# Shaping a nanobody against a putative quinol monooxygenase

The starting design is a 112-residue nanobody set against a helix-and-strand surface of a putative quinol monooxygenase from *Acetobacter sicerae*. All structures and effects here are computational, with each verdict coming from a prediction rather than an experiment.

Target: MSQIEVVAIVKVKPGKGDEAAAAMKACVVPSRAEATNHAYTPFRDLDAPETLVFIERWESRQALQDHLETSHFKNMAAILEPLLATPIEIHILQPV

Starting nanobody: EVQLVESGGGLVQAGGSLRLSCVASGIKIGNLPLAWYRQPPGNERDWVATIFLSSTNYADSVKGRFTVSRDNAKNTLYLQMNSLEPEDTATYYCWDKLQDIWGQGTLVTVSS

Backbone model:
Amino acid sequence: MSQIEVVAIVKVKPGKGDEAAAAMKACVVPSRAEATNHAYTPFRDLDAPETLVFIERWESRQALQDHLETSHFKNMAAILEPLLATPIEIHILQPV
Amino acid sequence: EVQLVESGGGLVQAGGSLRLSCVASGIKIGNLPLAWYRQPPGNERDWVATIFLSSTNYADSVKGRFTVSRDNAKNTLYLQMNSLEPEDTATYYCWDKLQDIWGQGTLVTVSS
Repeated sequence: MSQIEVVAIVKVKPGKGDEAAAAMKACVVPSRAEATNHAYTPFRDLDAPETLVFIERWESRQALQDHLETSHFKNMAAILEPLLATPIEIHILQPV
Repeated sequence: EVQLVESGGGLVQAGGSLRLSCVASGIKIGNLPLAWYRQPPGNERDWVATIFLSSTNYADSVKGRFTVSRDNAKNTLYLQMNSLEPEDTATYYCWDKLQDIWGQGTLVTVSS
């Protein structure tokens, strides 16, 4: 079983940082309740208030795919999409 | 088993159009981050386009000429290629970023 680390970078339009942060925060508890989740935490860049980041750990690539199909992810995505300045970046990582 | 199968390639004259399809099986493409890449003869694979949720992004060389889209009912990713140039000649691949799975590719040849 090969856990994966995930970084998702959410860049939003000027002035939308608080709204994006609220949407991301609302997704935390239900995402951490998924049996395959091992970490799920949103952060905000201290020097760029419209740049937000998820740092996540999932049991597998399949676990991450299943997460994208949950109602809590879809609800958050629906709120975030009109706020985005650029497409969300997803980086699927392993330790070096 | 997850599979991606590209089709729609062929020979086309410069200025022409083609639509490539990538049919997925074993997964639902839904809102997944999916991409098109191409490999020109004798060269490395180059990124062409990405779709994630409803957001799309394109390589500068194809922006304005190519459009990526998907049809969730058909579980299919598309690449509409317009105003084709000889430099677009390549084998085109679709890629599922989350599963790290590639299709087998479909050859596009653009003649002058």

Numbering is sequential along each chain, not by an antibody scheme. Residues named from 61 to 92 are the target's, and all others are the nanobody's.

In CDR1, Leu32 rests on target Gln65. In CDR2, Phe52 covers Ile88 and Ile90, Leu53 lies against Phe73, Ala77 and Glu81, Ser54 hydrogen-bonds to Glu81, and Ser55 meets Pro87.

In CDR3, the backbones of Lys97 and Leu98 hydrogen-bond to Arg61, and Lys97 also bonds to the backbone of Ile90. Leu98 nestles against helical Leu64, Gln65 and Leu68, while Gln99 hydrogen-bonds to Gln62 and Gln65.

Each variant is built on and compared with the working design, the best so far.

## CDR2 and the neighboring CDR1

Leu53Ile has a strongly negative predicted effect. Leucine lies along target Phe73, Ala77 and Glu81, but with isoleucine the complex cannot be modelled reliably. Branching closer to the backbone may fit less well here.

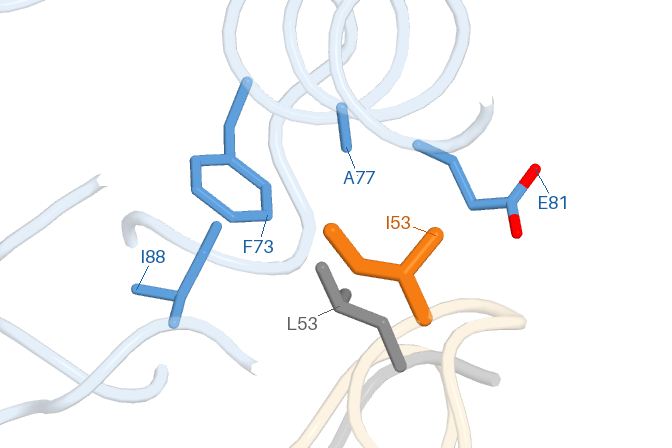
Leu53Ile near Phe73, Ala77 and Glu81, with the old side chain gray, the new one orange and target residues blue. Each close-up shows one of several predicted models, with close polar atoms joined by dashes; a bond that most other predictions lack is treated as absent in the text.

Combined with Gly30Lys and Gln99Met, Leu53Ile is predicted to be harmless but no gain, so the working design stays. Ile53 keeps Phe73 and Ala77, Lys30 only grazes Glu69, and Met99 trades hydrogen bonds for packing on Arg61, Gln62 and Gln65. Pro33, Asn57 and Lys97 gain packing as Ser54 loses its backbone bond. Isoleucine's cost apparently depends on context.

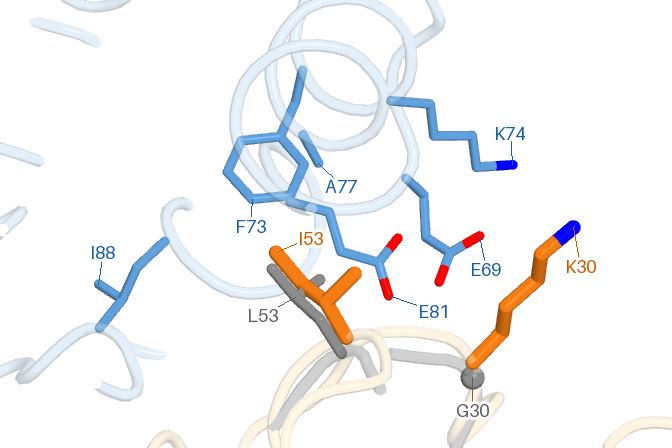
Leu53Ile and Gly30Lys with target Glu69, Phe73, Ala77 and Glu81.

A variant carrying Asn31Tyr, Leu53Asn and Ser55Gly ranks far lower, and its placement is uncertain. Polar asparagine seems a poor partner for target Phe73 and Ala77, though the other substitutions could also be responsible.

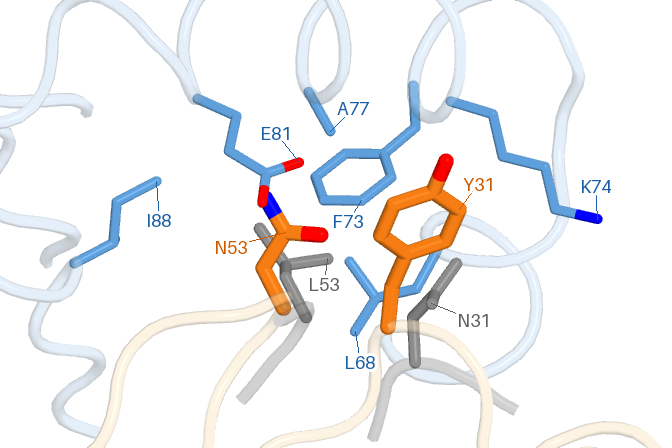
Asn31Tyr and Leu53Asn near target Leu68, Phe73, Lys74 and Ala77.

Pro33Leu is predicted to be harmful. The CDR1 proline only brushes target Leu68, yet no dependable complex emerges without it, perhaps because its ring helps shape the loop.

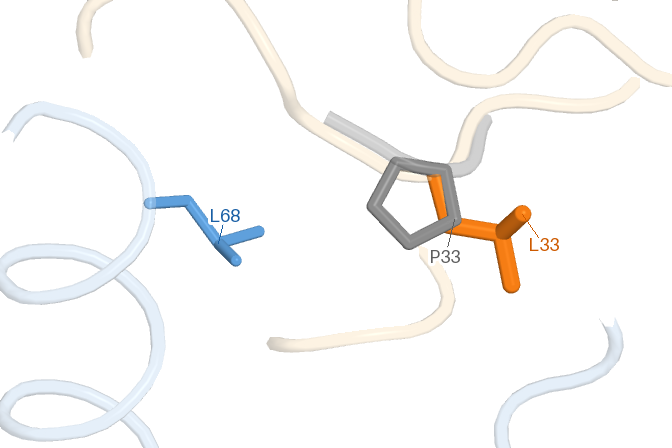
Pro33Leu beside target Leu68.

With Ser55Tyr, the modelled interaction gets weaker. Serine sits against target Pro87, where a large ring may lack room, although the structure is too uncertain to show this.

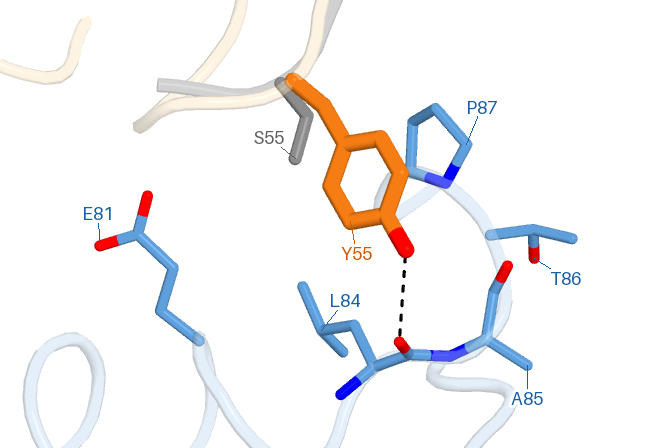
Ser55Tyr by the target loop from Leu84 to Pro87.

## The Arg61–Gln65 helix and the adjacent strand

Together, Lys97His and Gln99Arg rank lower and leave the binding mode unresolved. Both replace hydrogen-bonding residues. Histidine may not reach the Ile90 backbone as lysine does, and arginine brings positive charge near target Arg61.

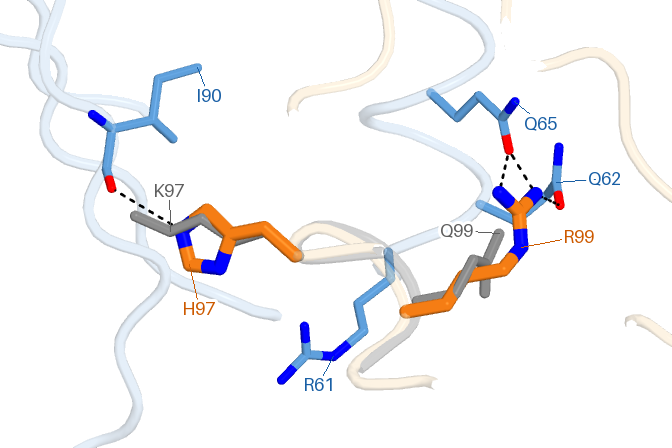
Lys97His and Gln99Arg with target Arg61, Gln62, Gln65 and Ile90.

Phe52Leu makes the modelled interaction much weaker, with no trustworthy placement. Leucine is also hydrophobic, so the broad ring itself probably matters for covering target Ile88 and Ile90.

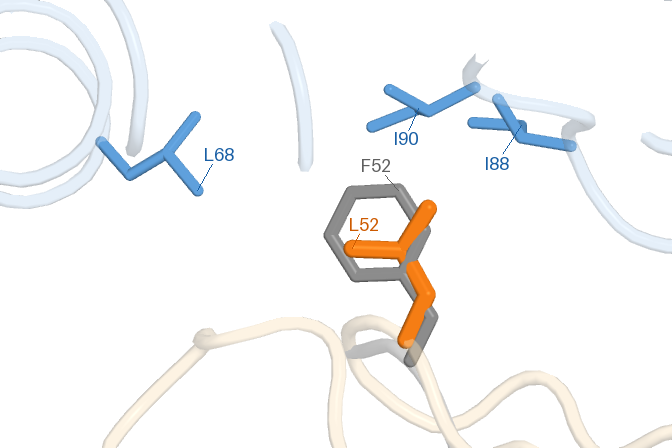
Phe52Leu near target Leu68, Ile88 and Ile90.

For Asp96Gln, the predicted effect is strongly positive, and this variant becomes the working design. Aspartate hardly reaches target Gln65, whereas the longer, neutral glutamine hydrogen-bonds to it. Lys97 and Leu98 now pack on Ile90 and Asn57 on Pro87, although Leu53 loses Phe73. The new bond may help seat CDR3 as a whole.

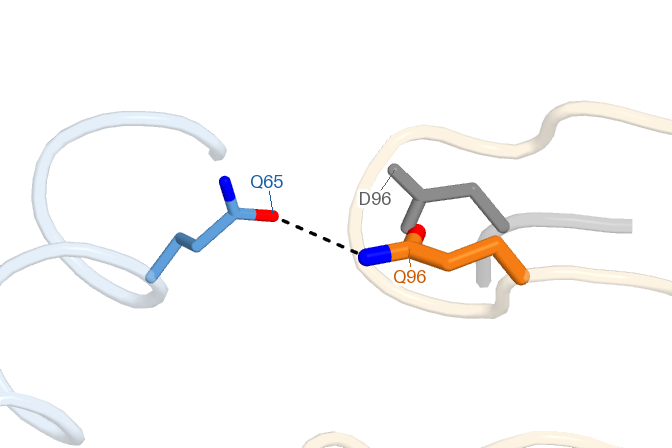
Asp96Gln beside target Gln65.

Asn57Tyr, Gln96Asp and Gln99Trp together rank far lower. Tyr57 still meets Pro87, but Asp96 loses Gln65, and Trp99 bonds to Gln65 while only packing on Gln62 and Arg61. Lys97 also loses its bond to Arg61, and new CDR1 backbone bonds do not compensate. Reversing the previous substitution likely explains part of the drop.

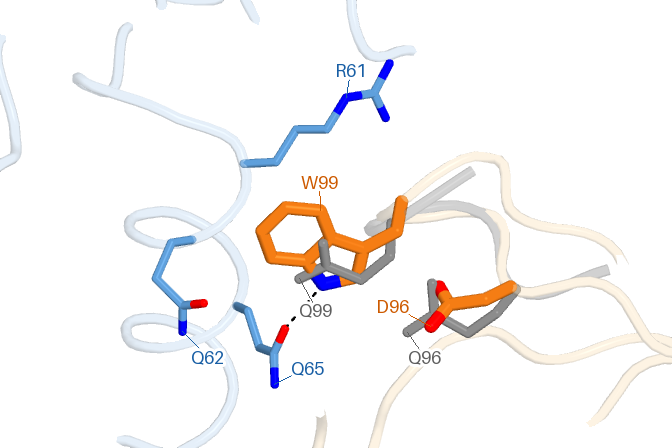
Gln99Trp and Gln96Asp with target Arg61, Gln62 and Gln65.

## The rim and the hydrophobic center

The predicted effect of Thr56Ile with Asp100Thr is negative. Position 56 loses a faint contact with Pro87, and position 100 remains marginal to Arg61. These contacts explain little, though Leu98 also slips off Ile90.

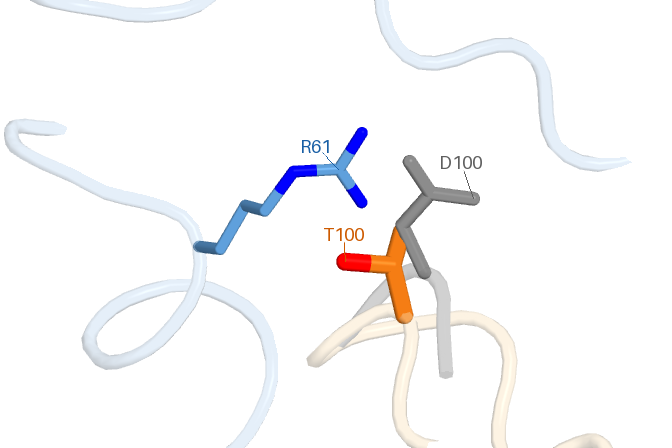
Asp100Thr near target Arg61.

Ser54Asp, Asn57Glu and Leu98Ile jointly strengthen the modelled interaction and are carried forward. Ile98 retains leucine's partners, and Glu57 stays on Pro87. Asp54 gives up serine's hydrogen bonds and puts like charge beside Glu81, but Ser55 takes over bonding to that residue. Gln99 exchanges its Gln65 bond for packing on Arg61. No single substitution can be credited.

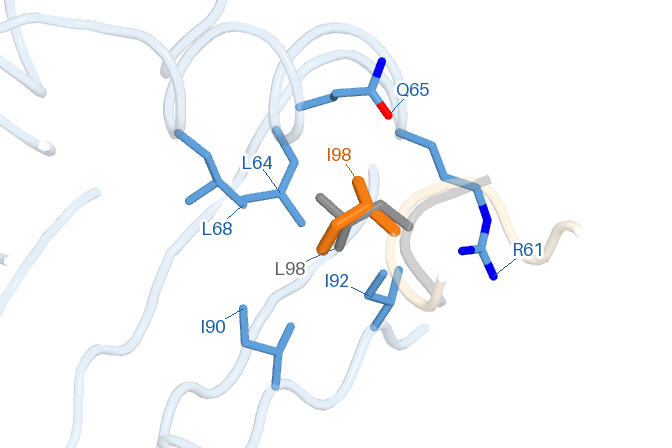
Leu98Ile among target Arg61, Leu64, Gln65, Leu68 and Ile90.

The set Phe52Met, Thr56Met and Glu57Asn is predicted to be harmful. Met52 still covers Ile88 and Ile90, and the other positions relate to Pro87 as before. The contacts therefore offer no explanation, though flexible methionine may be an imperfect substitute for a ring.

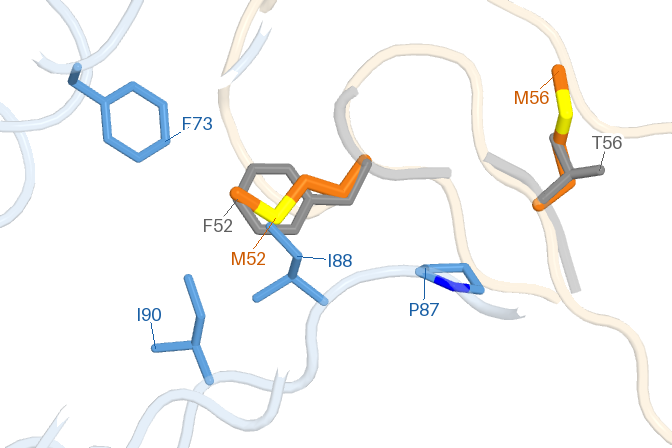
Phe52Met and Thr56Met near target Pro87, Ile88 and Ile90.

With Phe52Val, Glu57Arg and Lys97Asp, the variant ranks much lower. Small Val52 leaves both isoleucines for Pro87, which Arg57 also touches. Asp97 keeps the backbone bond to Arg61 but lacks lysine's donor group and loses the bond to Ile90. Losing this grip on the strand is a plausible cause.

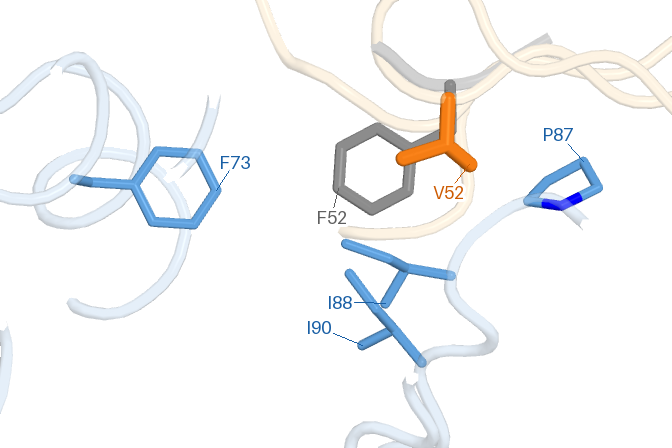
Phe52Val with target Pro87, Ile88 and Ile90.

Thr50Ile, Phe52Met and Asp100Tyr have a large negative predicted effect and give no reliable complex. Positions 50 and 100 had little or no target contact. Since Met52 could be placed earlier, the added bulk around it or in CDR3 may contribute.

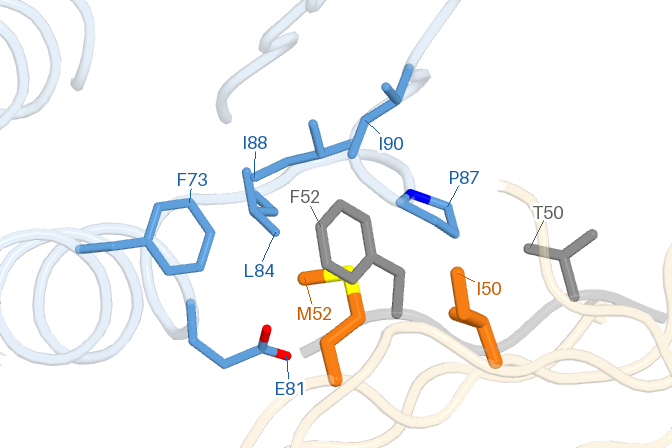
Phe52Met and Thr50Ile near target Pro87, Ile88 and Ile90.

## Around Phe73 and Glu81, and back to CDR3

Asn31Met with Asp54Gly is predicted to be helpful, giving a new working design. Asn31 had been hydrogen-bonding to the backbone of target Leu68, while methionine spreads across Leu68, Glu69, Phe73 and Lys74. Gly54 removes the like charge near Glu81, though Ser55 loses its bonds there. Broader packing and less repulsion could both contribute.

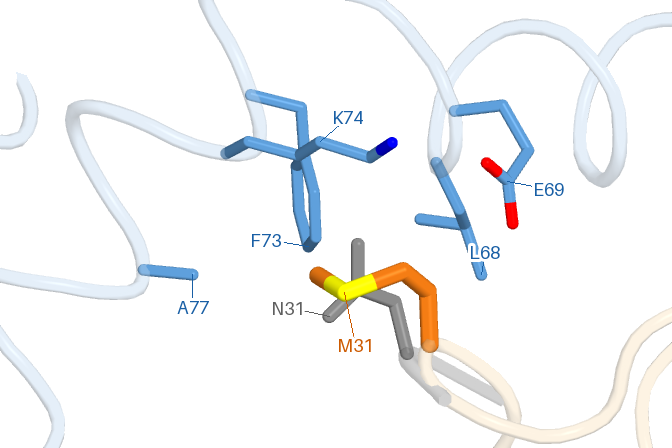
Asn31Met against target Leu68, Glu69, Phe73 and Lys74.

Gly54Ser leaves the ranking essentially unchanged, and glycine stays. Serine restores a backbone hydrogen bond to Glu81 and Leu53 regains packing there, while Gln99 loses Arg61. An extra hydrogen bond need not improve a design.

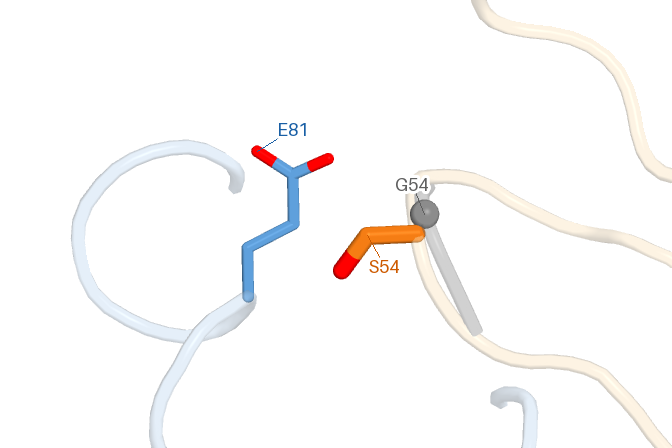
Gly54Ser beside target Glu81.

Under Leu53Asn, Ser55Asp and Ile98Phe, the modelled interaction weakens sharply and the placement becomes uncertain. Each is suspect: asparagine is polar beside Phe73, aspartate brings negative charge toward Glu81, and phenylalanine may crowd Leu64 and Leu68.

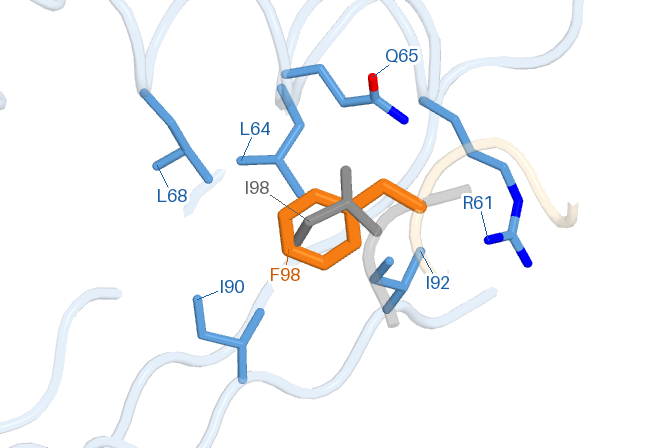
Ile98Phe among target Leu64, Gln65, Leu68 and Ile90.

Restoring the starting residues through Gln96Asp and Ile98Leu ranks lower. Leu98 has the same partners as isoleucine, but Asp96 again misses Gln65, and Gln99 bonds there at the expense of its packing. Given the effect of Asp96Gln alone, position 96 is the likelier cause.

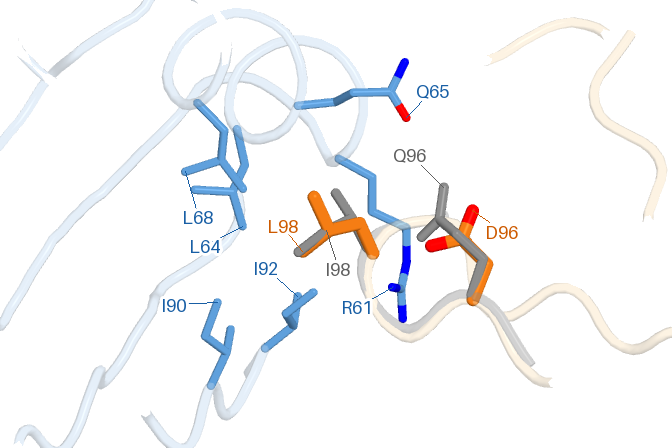
Ile98Leu and Gln96Asp with target Leu64, Gln65, Leu68 and Ile90.

## The assembled interface

The best design overall carries Asn31Met, Ser54Gly, Asn57Glu, Asp96Gln and Leu98Ile. It ranks far above the start, and its interface is predicted with confidence.

Final nanobody: EVQLVESGGGLVQAGGSLRLSCVASGIKIGMLPLAWYRQPPGNERDWVATIFLGSTEYADSVKGRFTVSRDNAKNTLYLQMNSLEPEDTATYYCWQKIQDIWGQGTLVTVSS

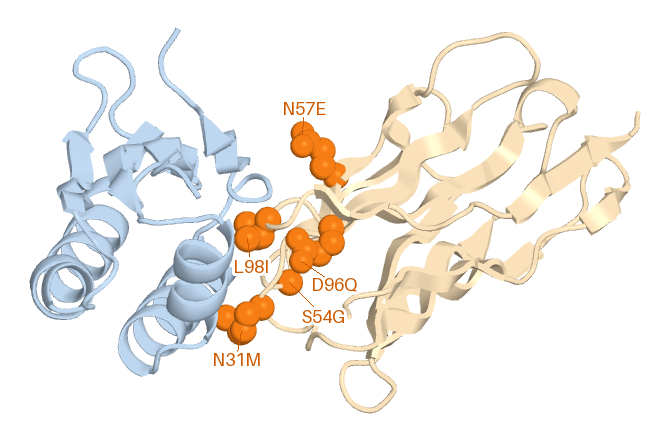
The final complex, with the target pale blue, the nanobody pale orange and side chains that differ from the start as orange spheres.

## What this target wants from a binder

The predictions favor hydrophobic packing flanked by well-placed hydrogen bonds. Phe52 covers target Ile88 and Ile90, Leu53 meets Phe73 and Ala77, and isoleucine or leucine at 98 sits among Leu64, Leu68 and Ile90. Methionine at 31 extends the packing, although its benefit is seen only in combination.

On the polar side, the clearest preference is glutamine at 96, long enough to bond to target Gln65. The favored designs also keep Lys97 reaching the Ile90 backbone, the CDR3 backbone bonded to Arg61, and Gln99 bonded to Gln62. Near Glu81, glycine and serine serve about equally at 54.

The predictions argue against replacing Phe52, putting leucine at Pro33, placing a bulky ring at 55 or returning to aspartate at 96. Asparagine at 53 and acidic side chains near Glu81 also look risky, though that evidence comes only from combined substitutions.